The target is a nuclear transport factor 2 (NTF2) family protein from Bacteroidota, possibly one domain of a longer chain. The binder is a nanobody. Structures and outcomes alike are computed, not measured: each verdict condenses a model's view of the interface, and no laboratory has tested it. Residue numbers simply count along each chain as shown, not by an antibody numbering scheme.

Target sequence: MRTLNNIFLKTGFIFCALLFISCNETKKEDSVMAEQEIPMLEAASQEYADLAQKTLELLSEFDLETWKEYLADDVEWYWPDGNSETRHTIKGKEELIMWWKNWKETTGGQMSFTNNTFLPIKVNKASNYYKLVGTGVLAYTDLTISLQDKSTSVRQHIVFMFDENKKISHALLYYDRTGIIELTNVVIGETE

Starting binder sequence: QVQLQESGGGLVQPGGSLRLSCIASGRNLIIYKVGWFRQVPGKERTFVSGIYWFGSNTYYVNSVKGRFTISRDRAKNTVYLQMNSLKPEDTAVYYCAASLGFGEFKYWGQGTQVTVSS

Folding the sequences together gives this model.
Amino acid sequence: MRTLNNIFLKTGFIFCALLFISCNETKKEDSVMAEQEIPMLEAASQEYADLAQKTLELLSEFDLETWKEYLADDVEWYWPDGNSETRHTIKGKEELIMWWKNWKETTGGQMSFTNNTFLPIKVNKASNYYKLVGTGVLAYTDLTISLQDKSTSVRQHIVFMFDENKKISHALLYYDRTGIIELTNVVIGETE
Amino acid sequence: QVQLQESGGGLVQPGGSLRLSCIASGRNLIIYKVGWFRQVPGKERTFVSGIYWFGSNTYYVNSVKGRFTISRDRAKNTVYLQMNSLKPEDTAVYYCAASLGFGEFKYWGQGTQVTVSS
């Protein structure tokens, strides 16, 4: 983890940089330090990758009572349907739990996550779209959905963001919906 | 296998209000999203408003923003469209539509007529 912030922020240290090498060279170093002080993205602790993995395991087991303890109360969960203005979003832990309970009860569905990669990151500067800063995990999984005796698989990307209590504050899901829609239509008794 | 039934249409003066209801029924009812569409004779159906069954977001076409409000009551399997400040150009047959699972709108009601006459 880089500590560029402590250099940038100090205090009288910006003006002390005028004194580092010699009084005559400090202008150049100040300019360079200001431009490179904080990278947009850094690696983060493996602990967050472990949290993301545990969270997916609990969801696949439908242990929602334990699963919800890994979520912020005001968690935001984004599905890949729609566009940036209309994509399905559930805000709030209780609503999210109700959605998964309803899905499980009505479909009897099963989920599994395999071939997983978890890349813990720290986002230091918000981007145009996400506007999220803090610690997260880039997760890549094979999502398998099974309904009754049929299943389908899709390669999924999830961005998890964590709050200061190490709870998931956001989950942004990306995957091709085609196979899951087709499977759902067959099992739920789609006519025609 | 979802059946949708609209109600609440009728004749109203410009500036008036109507509340449409859409009751969903069926076996293994996994509603994903519900929308209202409208159709003027001789033209295609156009989207008006939508709501996810689980979730906080709603959507409106620009011509109805601020005048129409969509809501749902999951205990009654019902979606409402509150239509205020109605204009003659809002005159149409209004259809409720639903999607199941993670799908797109596939199930349609029979429609309810809304007439706004000056």
């Amino acid at each position: 983890m880089r500590t560029l912030n402590n250099i940038f922020l100090k205090t009288g240290f910006i003006f002390c940089a005028l004194l580092f090498i010699s009084c005559n060279e400090t202008k150049k170093e100040d300019s360079v330090m200001a431009e490179q002080e904080i990278p947009m993205l850094e690696a983060a602790s493996q602990e967050y990758a472990d949290l993301a993995q545990k969270t997916l395991e609990l969801l696949s087991e439908f242990d929602l009572e334990t699963w919800k303890e890994y979520l912020a109360d005001d968690v935001e969960w984004y599905w890949p349907d729609g566009n940036s203005e209309t994509r399905h979003t559930i805000k709030g832990k209780e609503e999210l739990i109700m959605w998964w309970k309803n899905w499980k009860e009505t479909t009897g569905g099963q989920m599994s996550f395999t071939n997983n990669t978890f890349l813990p990151i720290k986002v230091n500067k918000a981007s145009n779209y996400y506007k999220l800063v803090g610690t997260g995990v880039l997760a890549y999984t094979d999502l398998t959905i099974s309904l009754q005796d049929k299943s389908t698989s899709v390669r999924q990307h999830i961005v998890f963001m964590f709050d200061e209590n190490k709870k998931i504050s956001h989950a942004l899901l990306y995957y091709d919906r085609t196979g899951i829609i087709e499977l759902t239509n067959v099992v739920i008794g789609e006519t025609e | 296998q979802v059946q949708l039934q609209e109600s609440g249409g009728g004749l109203v003066q410009p500036g008036g209000s109507l509340r449409l209801s859409c009751i969903a029924s069926g076996r293994n009812l996994i509603i994903y999203k519900v929308g209202w569409f409208r159709q003027v004779p001789g033209k295609e159906r156009t989207f008006v408003s939508g709501i996810y069954w689980f979730g906080s977001n709603t959507y409106y076409v620009n011509s109805v923003k601020g005048r129409f409000t969509i809501s749902r009551d999951r205990a009654k399997n019902t979606v409402y469209l509150q239509m205020n400040s109605l204009k003659p150009e809002d005159t149409a047959v209004y259809y409720c539509a639903a999607s199941l699972g993670f799908g797109e709108f596939k199930y349609w009601g029979q429609g309810t007529q809304v007439t706004v006459s000056s």

In the starting design's predicted pose, all three binding loops take part. In CDR1, binder I30 packs against target T106 and T107, while Y32 hydrogen-bonds to D81 and H88 and also leans on W99. In CDR2, Y52 reaches D81 and H88, and F54 sits among I90, M98 and W99, its backbone bonded to H88. The backbone of G55 bonds to E95, the N57 side chain bonds to the backbone of R87, and Y59 packs on T86. In CDR3, F102 lies against W79, W99, W103 and I180, with a backbone bond to R177, and E104 forms a salt bridge with R177. Framework residues R72 and R74 both pair with E95. This design is the first current lead.

Problem: A mutant carries two CDR2 replacements, G55D and N57I. G55 offers a backbone hydrogen bond to target E95, and the N57 side chain bonds to the backbone of R87. Assess whether the pair damages binding to the target.

Solution: It does; predicted binding suffers badly, and the lead stays. The model no longer settles on a dependable pose, so there are no new contacts to read. A likely factor is that any side chain at 55 adds bulk where glycine has none; isoleucine also cannot replace asparagine's polar side-chain bond. The two effects are not separated.

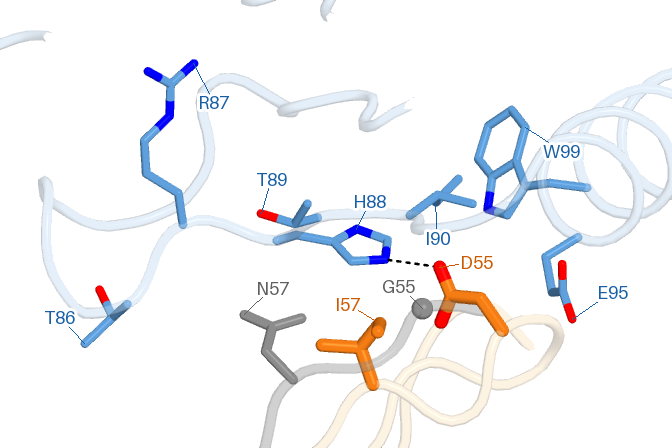
Close-up of N57I and G55D, with the old side chains gray, the new ones orange and target residues, including R87, H88 and E95, blue. In every panel, a dashed line is a polar contact in that particular model; only those that persist from model to model count as bonds in the text.

Problem: The next mutant combines Y52N with G55T. Y52 hydrogen-bonds to target D81 and packs on D81 and H88; G55 again holds E95 through its backbone. How would these replacements change the interaction with the target?

Solution: They would weaken it greatly, by prediction, and the lead stays. Again no trustworthy placement emerges. Asparagine lacks tyrosine's aromatic ring, and threonine adds bulk at 55, so either change may contribute.

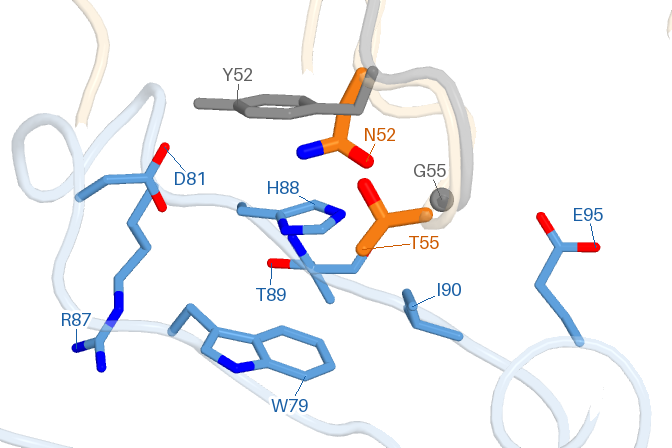
Close-up of G55T and Y52N, laid onto the earlier design's pose, with target residues including D81, H88 and E95.

Problem: Now I30F is paired with Y107L. I30 packs on target T106 and T107; Y107, in CDR3, only grazes E190. If both went into the binder, would the complex with the target be more or less stable?

Solution: More stable, the model predicts, and this mutant becomes the current lead. F30 now packs on W99, W103 and T107, while L107 has no lasting contact. The gain comes despite the loss of F102's packing on W79 and of the E104–R177 salt bridge. A plausible reason is that an aromatic ring at 30 suits a surface rich in tryptophan, though the pair was not split.

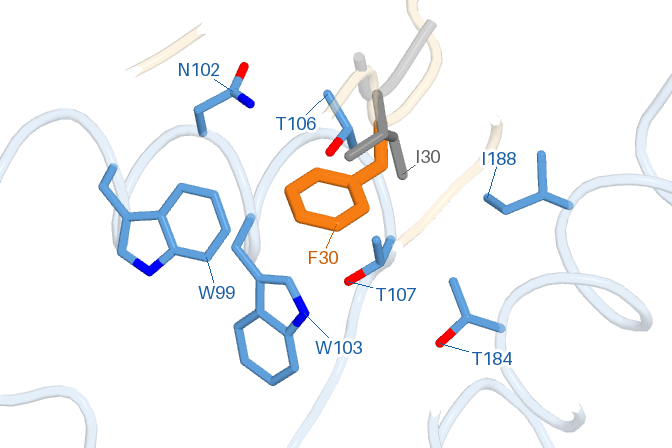
Close-up of I30F, with target residues including W99, W103, T106 and T107.

Problem: This mutant carries F30L and F102Y. F30 packs on target W99, W103 and T107; F102 packs on W99, I180 and I181 and bonds to R177 through its backbone. Were the binder to carry both, how would it fare against the target relative to the current lead?

Solution: Likely worse than the lead, which is kept. L30 reaches only T106. Y102 still packs on W99, I180 and I181 and adds R177 and T184, while Y32 trades its bond to H88 for one to R177. The lost aromatic contact at 30 may explain the drop, but the pairing leaves the effect of F102Y open.

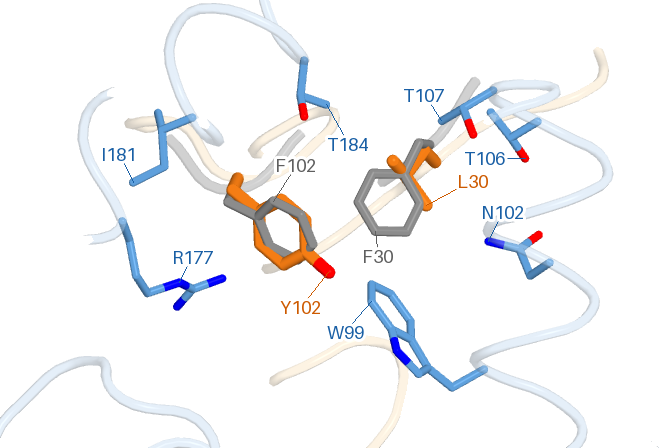
Close-up of F102Y and F30L, with target residues including W99, T106, I181 and T184.

Problem: Three replacements arrive together: F30I, S56D and G101F. F30 packs on target W99, W103 and T107, S56 lightly touches T89 and K91, and G101 lightly touches T184 and N185. Assess whether they damage binding to the target.

Solution: They do; binding is predicted to suffer, and the lead stays. I30 shifts to T106 and I188. D56 forms a backbone-to-backbone bond with T89, and F101 packs on W99, N102, W103 and T107, with a backbone bond to T184. On paper that is a richer set of contacts, so the contacts alone do not explain the result.

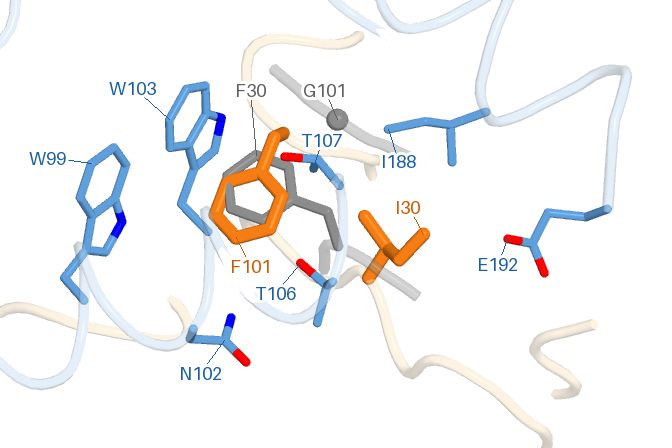
Close-up of F30I and G101F, with target residues including W99, W103, T106 and I188.

Problem: Here F30Y is joined by L100V. F30 packs on target W99, W103 and T107; L100 makes slight contact with N185. How would this mutant's interaction with the target change?

Solution: It would weaken, according to the prediction, and the lead stays. Y30 keeps the same three packing partners, and V100 merely touches G189 instead. These contacts do not account for the loss.

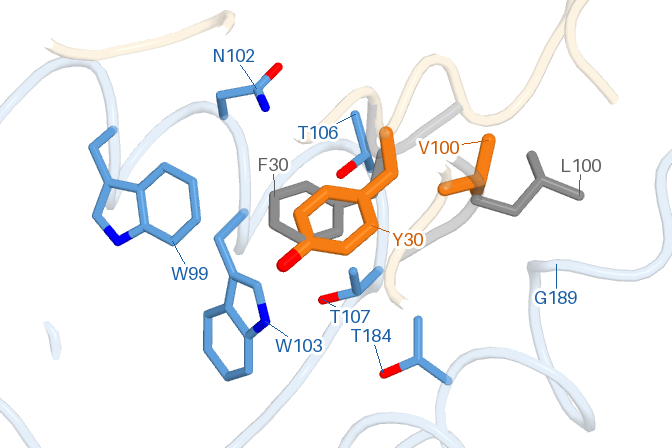
Close-up of F30Y and L100V, with target residues including W99, W103, T107 and G189.

Problem: N57Q is combined with F102Y. The N57 side chain bonds to the backbone of target R87 and T89 and packs on H88; F102 packs on W99, I180 and I181, with a backbone bond to R177. If both went into the binder, would the complex be more or less stable?

Solution: More stable, by prediction, and this mutant becomes the current lead. Q57 bonds to the backbone of T86 as well as R87 and T89, and packs on H88 and T89. Y102 packs on I181 and T184, its backbone now bonded to N185. Y32 gains a bond to R177, while Y52 loses its bond to D81 and Y59 its packing on T86. Glutamine's longer polar side chain may help by reaching more backbone, but the share owed to each replacement is unknown.

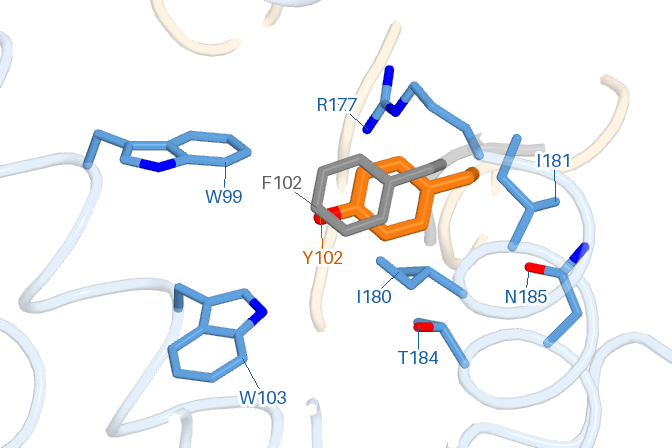
Close-up of F102Y, with target residues including W99, I181, T184 and N185.

Problem: Two CDR2 replacements, F54K and S56Y, go in together. F54 packs on target I90, M98, W99 and N102 and bonds to H88 through its backbone; S56 just touches T89. Were the binder to carry them, how would it fare against the target relative to the current lead?

Solution: Likely far worse, so the lead stays. The predicted pose becomes unreliable. Lysine's charge probably fits poorly among largely hydrophobic neighbors, though S56Y could also play a part.

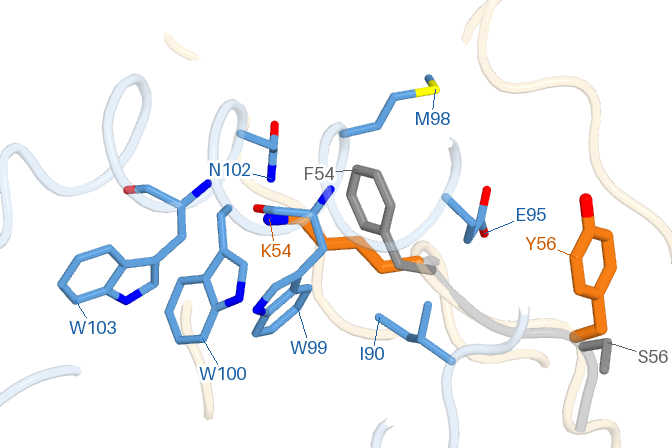
Close-up of F54K and S56Y, laid onto the earlier design's pose, with target residues including I90, M98 and W99.

Problem: G55L and Y59L are tried together. G55 bonds to target E95 through its backbone, and the Y59 side chain bonds to the backbone of T86. Assess whether this mutant damages binding to the target.

Solution: It does; predicted binding drops sharply, and the lead stays. No firm pose survives. Leucine adds bulk at 55, and at 59 it removes the hydroxyl that can hydrogen-bond, so the cause may be either or both.

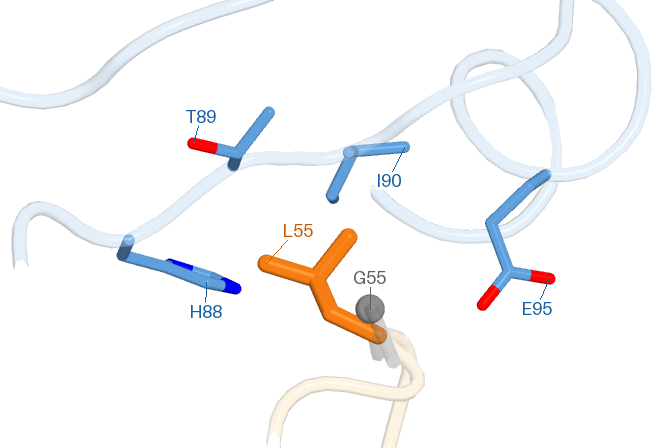
Close-up of G55L, laid onto the earlier design's pose, with target residues H88, T89, I90 and E95.

Problem: Three replacements come at once: Q57T, Y59F and K106N. The Q57 side chain bonds to the backbone of target T86, R87 and T89 and packs on H88 and T89; the Y59 side chain bonds to the backbone of T86; K106 has no steady contact. How would they change the interaction with the target?

Solution: They would strengthen it, the model suggests, and this mutant becomes the current lead. T57 and F59 both pack on T86, and N106 still touches nothing steadily. Elsewhere, Y52 gains a side-chain bond to the backbone of T86, Y32 packs on D81 and Y102 packs on W99, while Y32 loses its bond to R177. Polar bonds at 57 and 59 give way to compact packing, which may suit T86, but no single replacement can claim the gain.

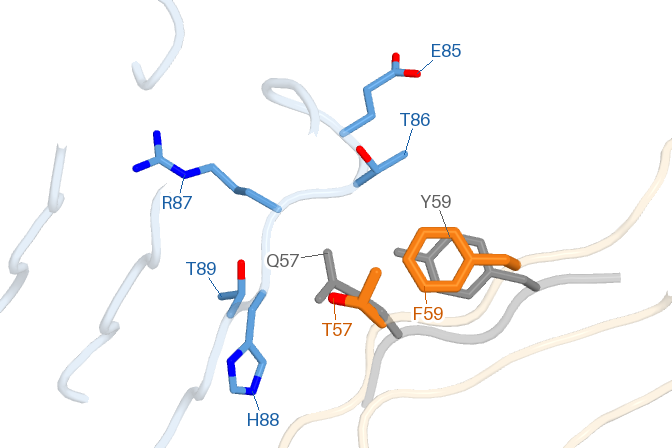
Close-up of Q57T and Y59F, with target residues E85, T86, R87, H88 and T89.

Problem: L29S, F30I and S56Y are introduced together. L29 slightly touches target T106, F30 packs on W99, W103, T107 and I188, and S56 slightly touches T89. If they went into the binder, would the complex be more or less stable?

Solution: Much less stable, by prediction, and the lead stays. S29 still only skims T106, I30 packs on T106, T107 and I188, and Y56 packs on K91. Y32 loses its bond to H88 and its packing on H88 and W99. Isoleucine's lack of an aromatic ring may cost the tryptophan contacts at 30, but the three effects are not separated.

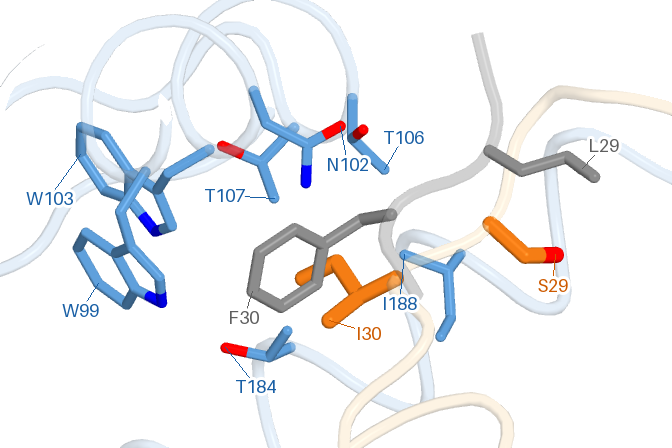
Close-up of F30I and L29S, with target residues including W99, W103, T106 and I188.

Problem: F30I now comes with Y52S. F30 packs on target W99, W103, T107 and I188; Y52 packs on D81, R87 and H88, and its side chain bonds to the backbone of T86. Were the binder to carry both, how would it fare relative to the current lead?

Solution: Likely far worse, and the lead stays. The model cannot place this mutant with confidence. Two aromatic side chains are lost at once, serine being much the smaller substitute, which plausibly strips away packing.

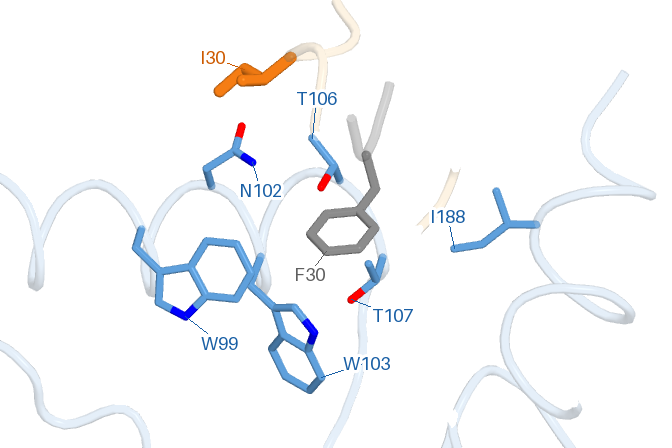
Close-up of F30I, laid onto the earlier design's pose, with target residues including W99, W103, T107 and I188.

Problem: This mutant carries F30I, Y102P and L107Y. F30 packs on target W99, W103, T107 and I188. Y102 packs on W99, I180, I181 and T184, bonds to W103, and makes backbone bonds to R177 and T184. L107 has no steady contact. Assess whether the trio damages binding to the target.

Solution: It does; binding is predicted to suffer severely, and the lead stays. I30 keeps only T106, P102 only I181, and Y107 still finds no steady partner. Proline has neither tyrosine's ring nor its hydroxyl, which may explain much of the lost contact at 102.

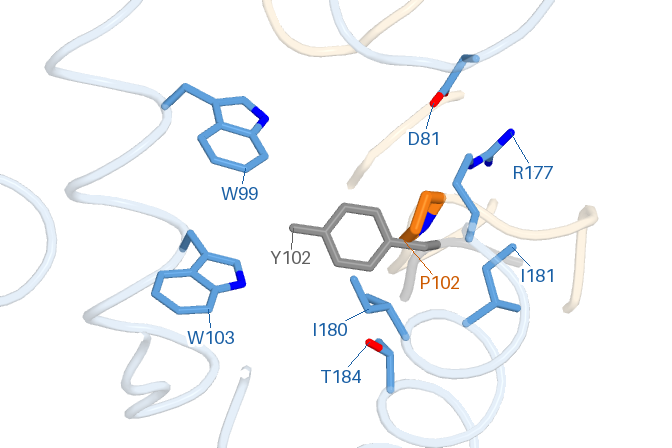
Close-up of Y102P, with target residues including W99, W103, R177, I181 and T184.

Problem: F30M, F59Q and G103S are combined. F30 packs on target W99, W103, T107 and I188, F59 packs on T86, and G103 lightly touches I181, T184 and N185. How would this mutant's interaction with the target change?

Solution: It would weaken greatly, by prediction, and the lead stays. M30 packs on W103, T106 and I188, Q59 still packs on T86, and S103 gains a bond to N185. Y32, though, loses its bond to H88 and its packing on D81 and W99. Methionine is hydrophobic but not aromatic, which may matter beside W99; the separate effects remain unknown.

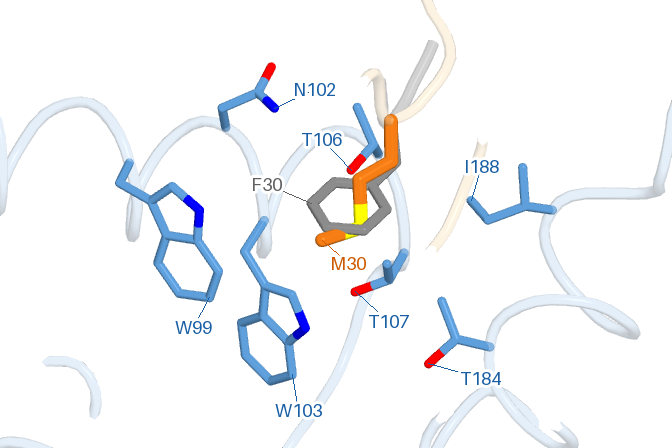
Close-up of F30M, with target residues including W99, W103, T106, T107 and I188.

Problem: N28L, G55R and G101E are tried together. N28 faintly touches target E105 and T106, G55 bonds to E95 through its backbone, and G101 faintly touches T184 and I188. If they went into the binder, would the complex be more or less stable?

Solution: Far less stable, the model predicts, and the lead stays. No reliable pose remains. Arginine's charge is opposite to that of E95, yet this does not rescue the mutant; its bulk at 55 is a likely problem, though the other two replacements may add to it.

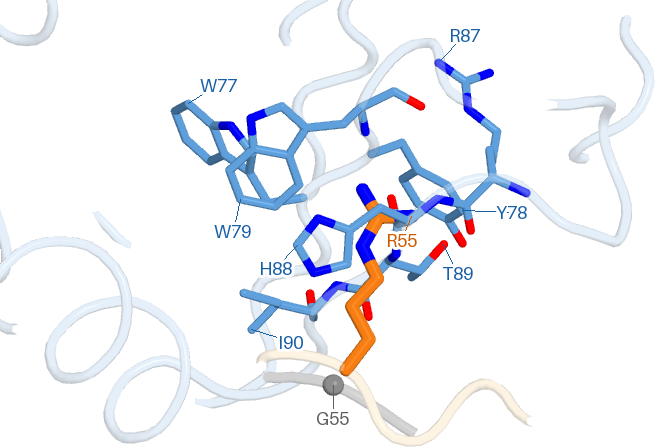
Close-up of G55R, laid onto the earlier design's pose, with target residues including R87, H88, T89 and I90.

The best design overall is therefore the mutant that brought in Q57T, Y59F and K106N, building on the earlier I30F, Y107L and F102Y. It is predicted to be far better than the starting design, with a confident interface.

Final binder sequence: QVQLQESGGGLVQPGGSLRLSCIASGRNLFIYKVGWFRQVPGKERTFVSGIYWFGSTTFYVNSVKGRFTISRDRAKNTVYLQMNSLKPEDTAVYYCAASLGYGEFNLWGQGTQVTVSS

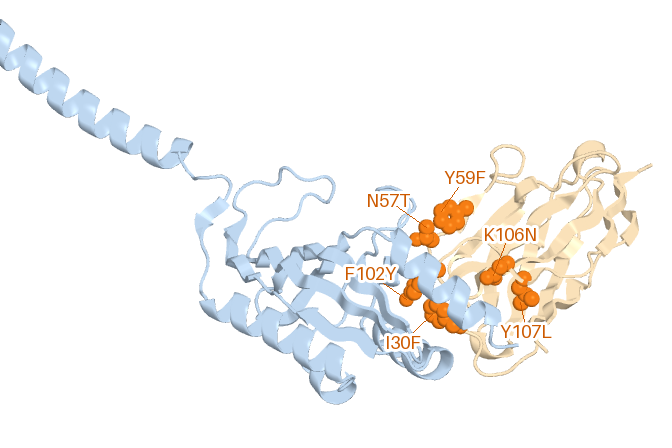
The whole final complex, with the target pale blue, the binder pale orange and the side chains that differ from the start shown as orange spheres.

Taken together, the predictions favor an aromatic-rich binder on this target. Position 30 favors phenylalanine, beside W99, W103, T107 and I188: leucine, isoleucine, methionine and even tyrosine all came with losses, though never alone. Position 102 favors an aromatic residue near W99, I180, I181 and T184; tyrosine appears in both a losing and a winning pair, while proline came with a steep loss. Tyrosine at 52 and phenylalanine at 54 look worth keeping, since small polar residues at 52 and lysine at 54 accompanied collapses. Glycine at 55 looks like the firmest requirement: aspartate, threonine, leucine and arginine all coincided with a lost pose, which points to bulk rather than charge. Near T86, threonine at 57 and phenylalanine at 59 belong to the best design, though their separate value is unproven. Y32, bonded to D81 and H88, and R72 and R74, paired with E95, were never replaced, so keeping them is the cautious choice. What the predictions advise against is bulk at 55, charge at 54 and the loss of aromatic rings at 30, 52 or 102; extra contacts alone, as with phenylalanine at 101, do not guarantee a better prediction.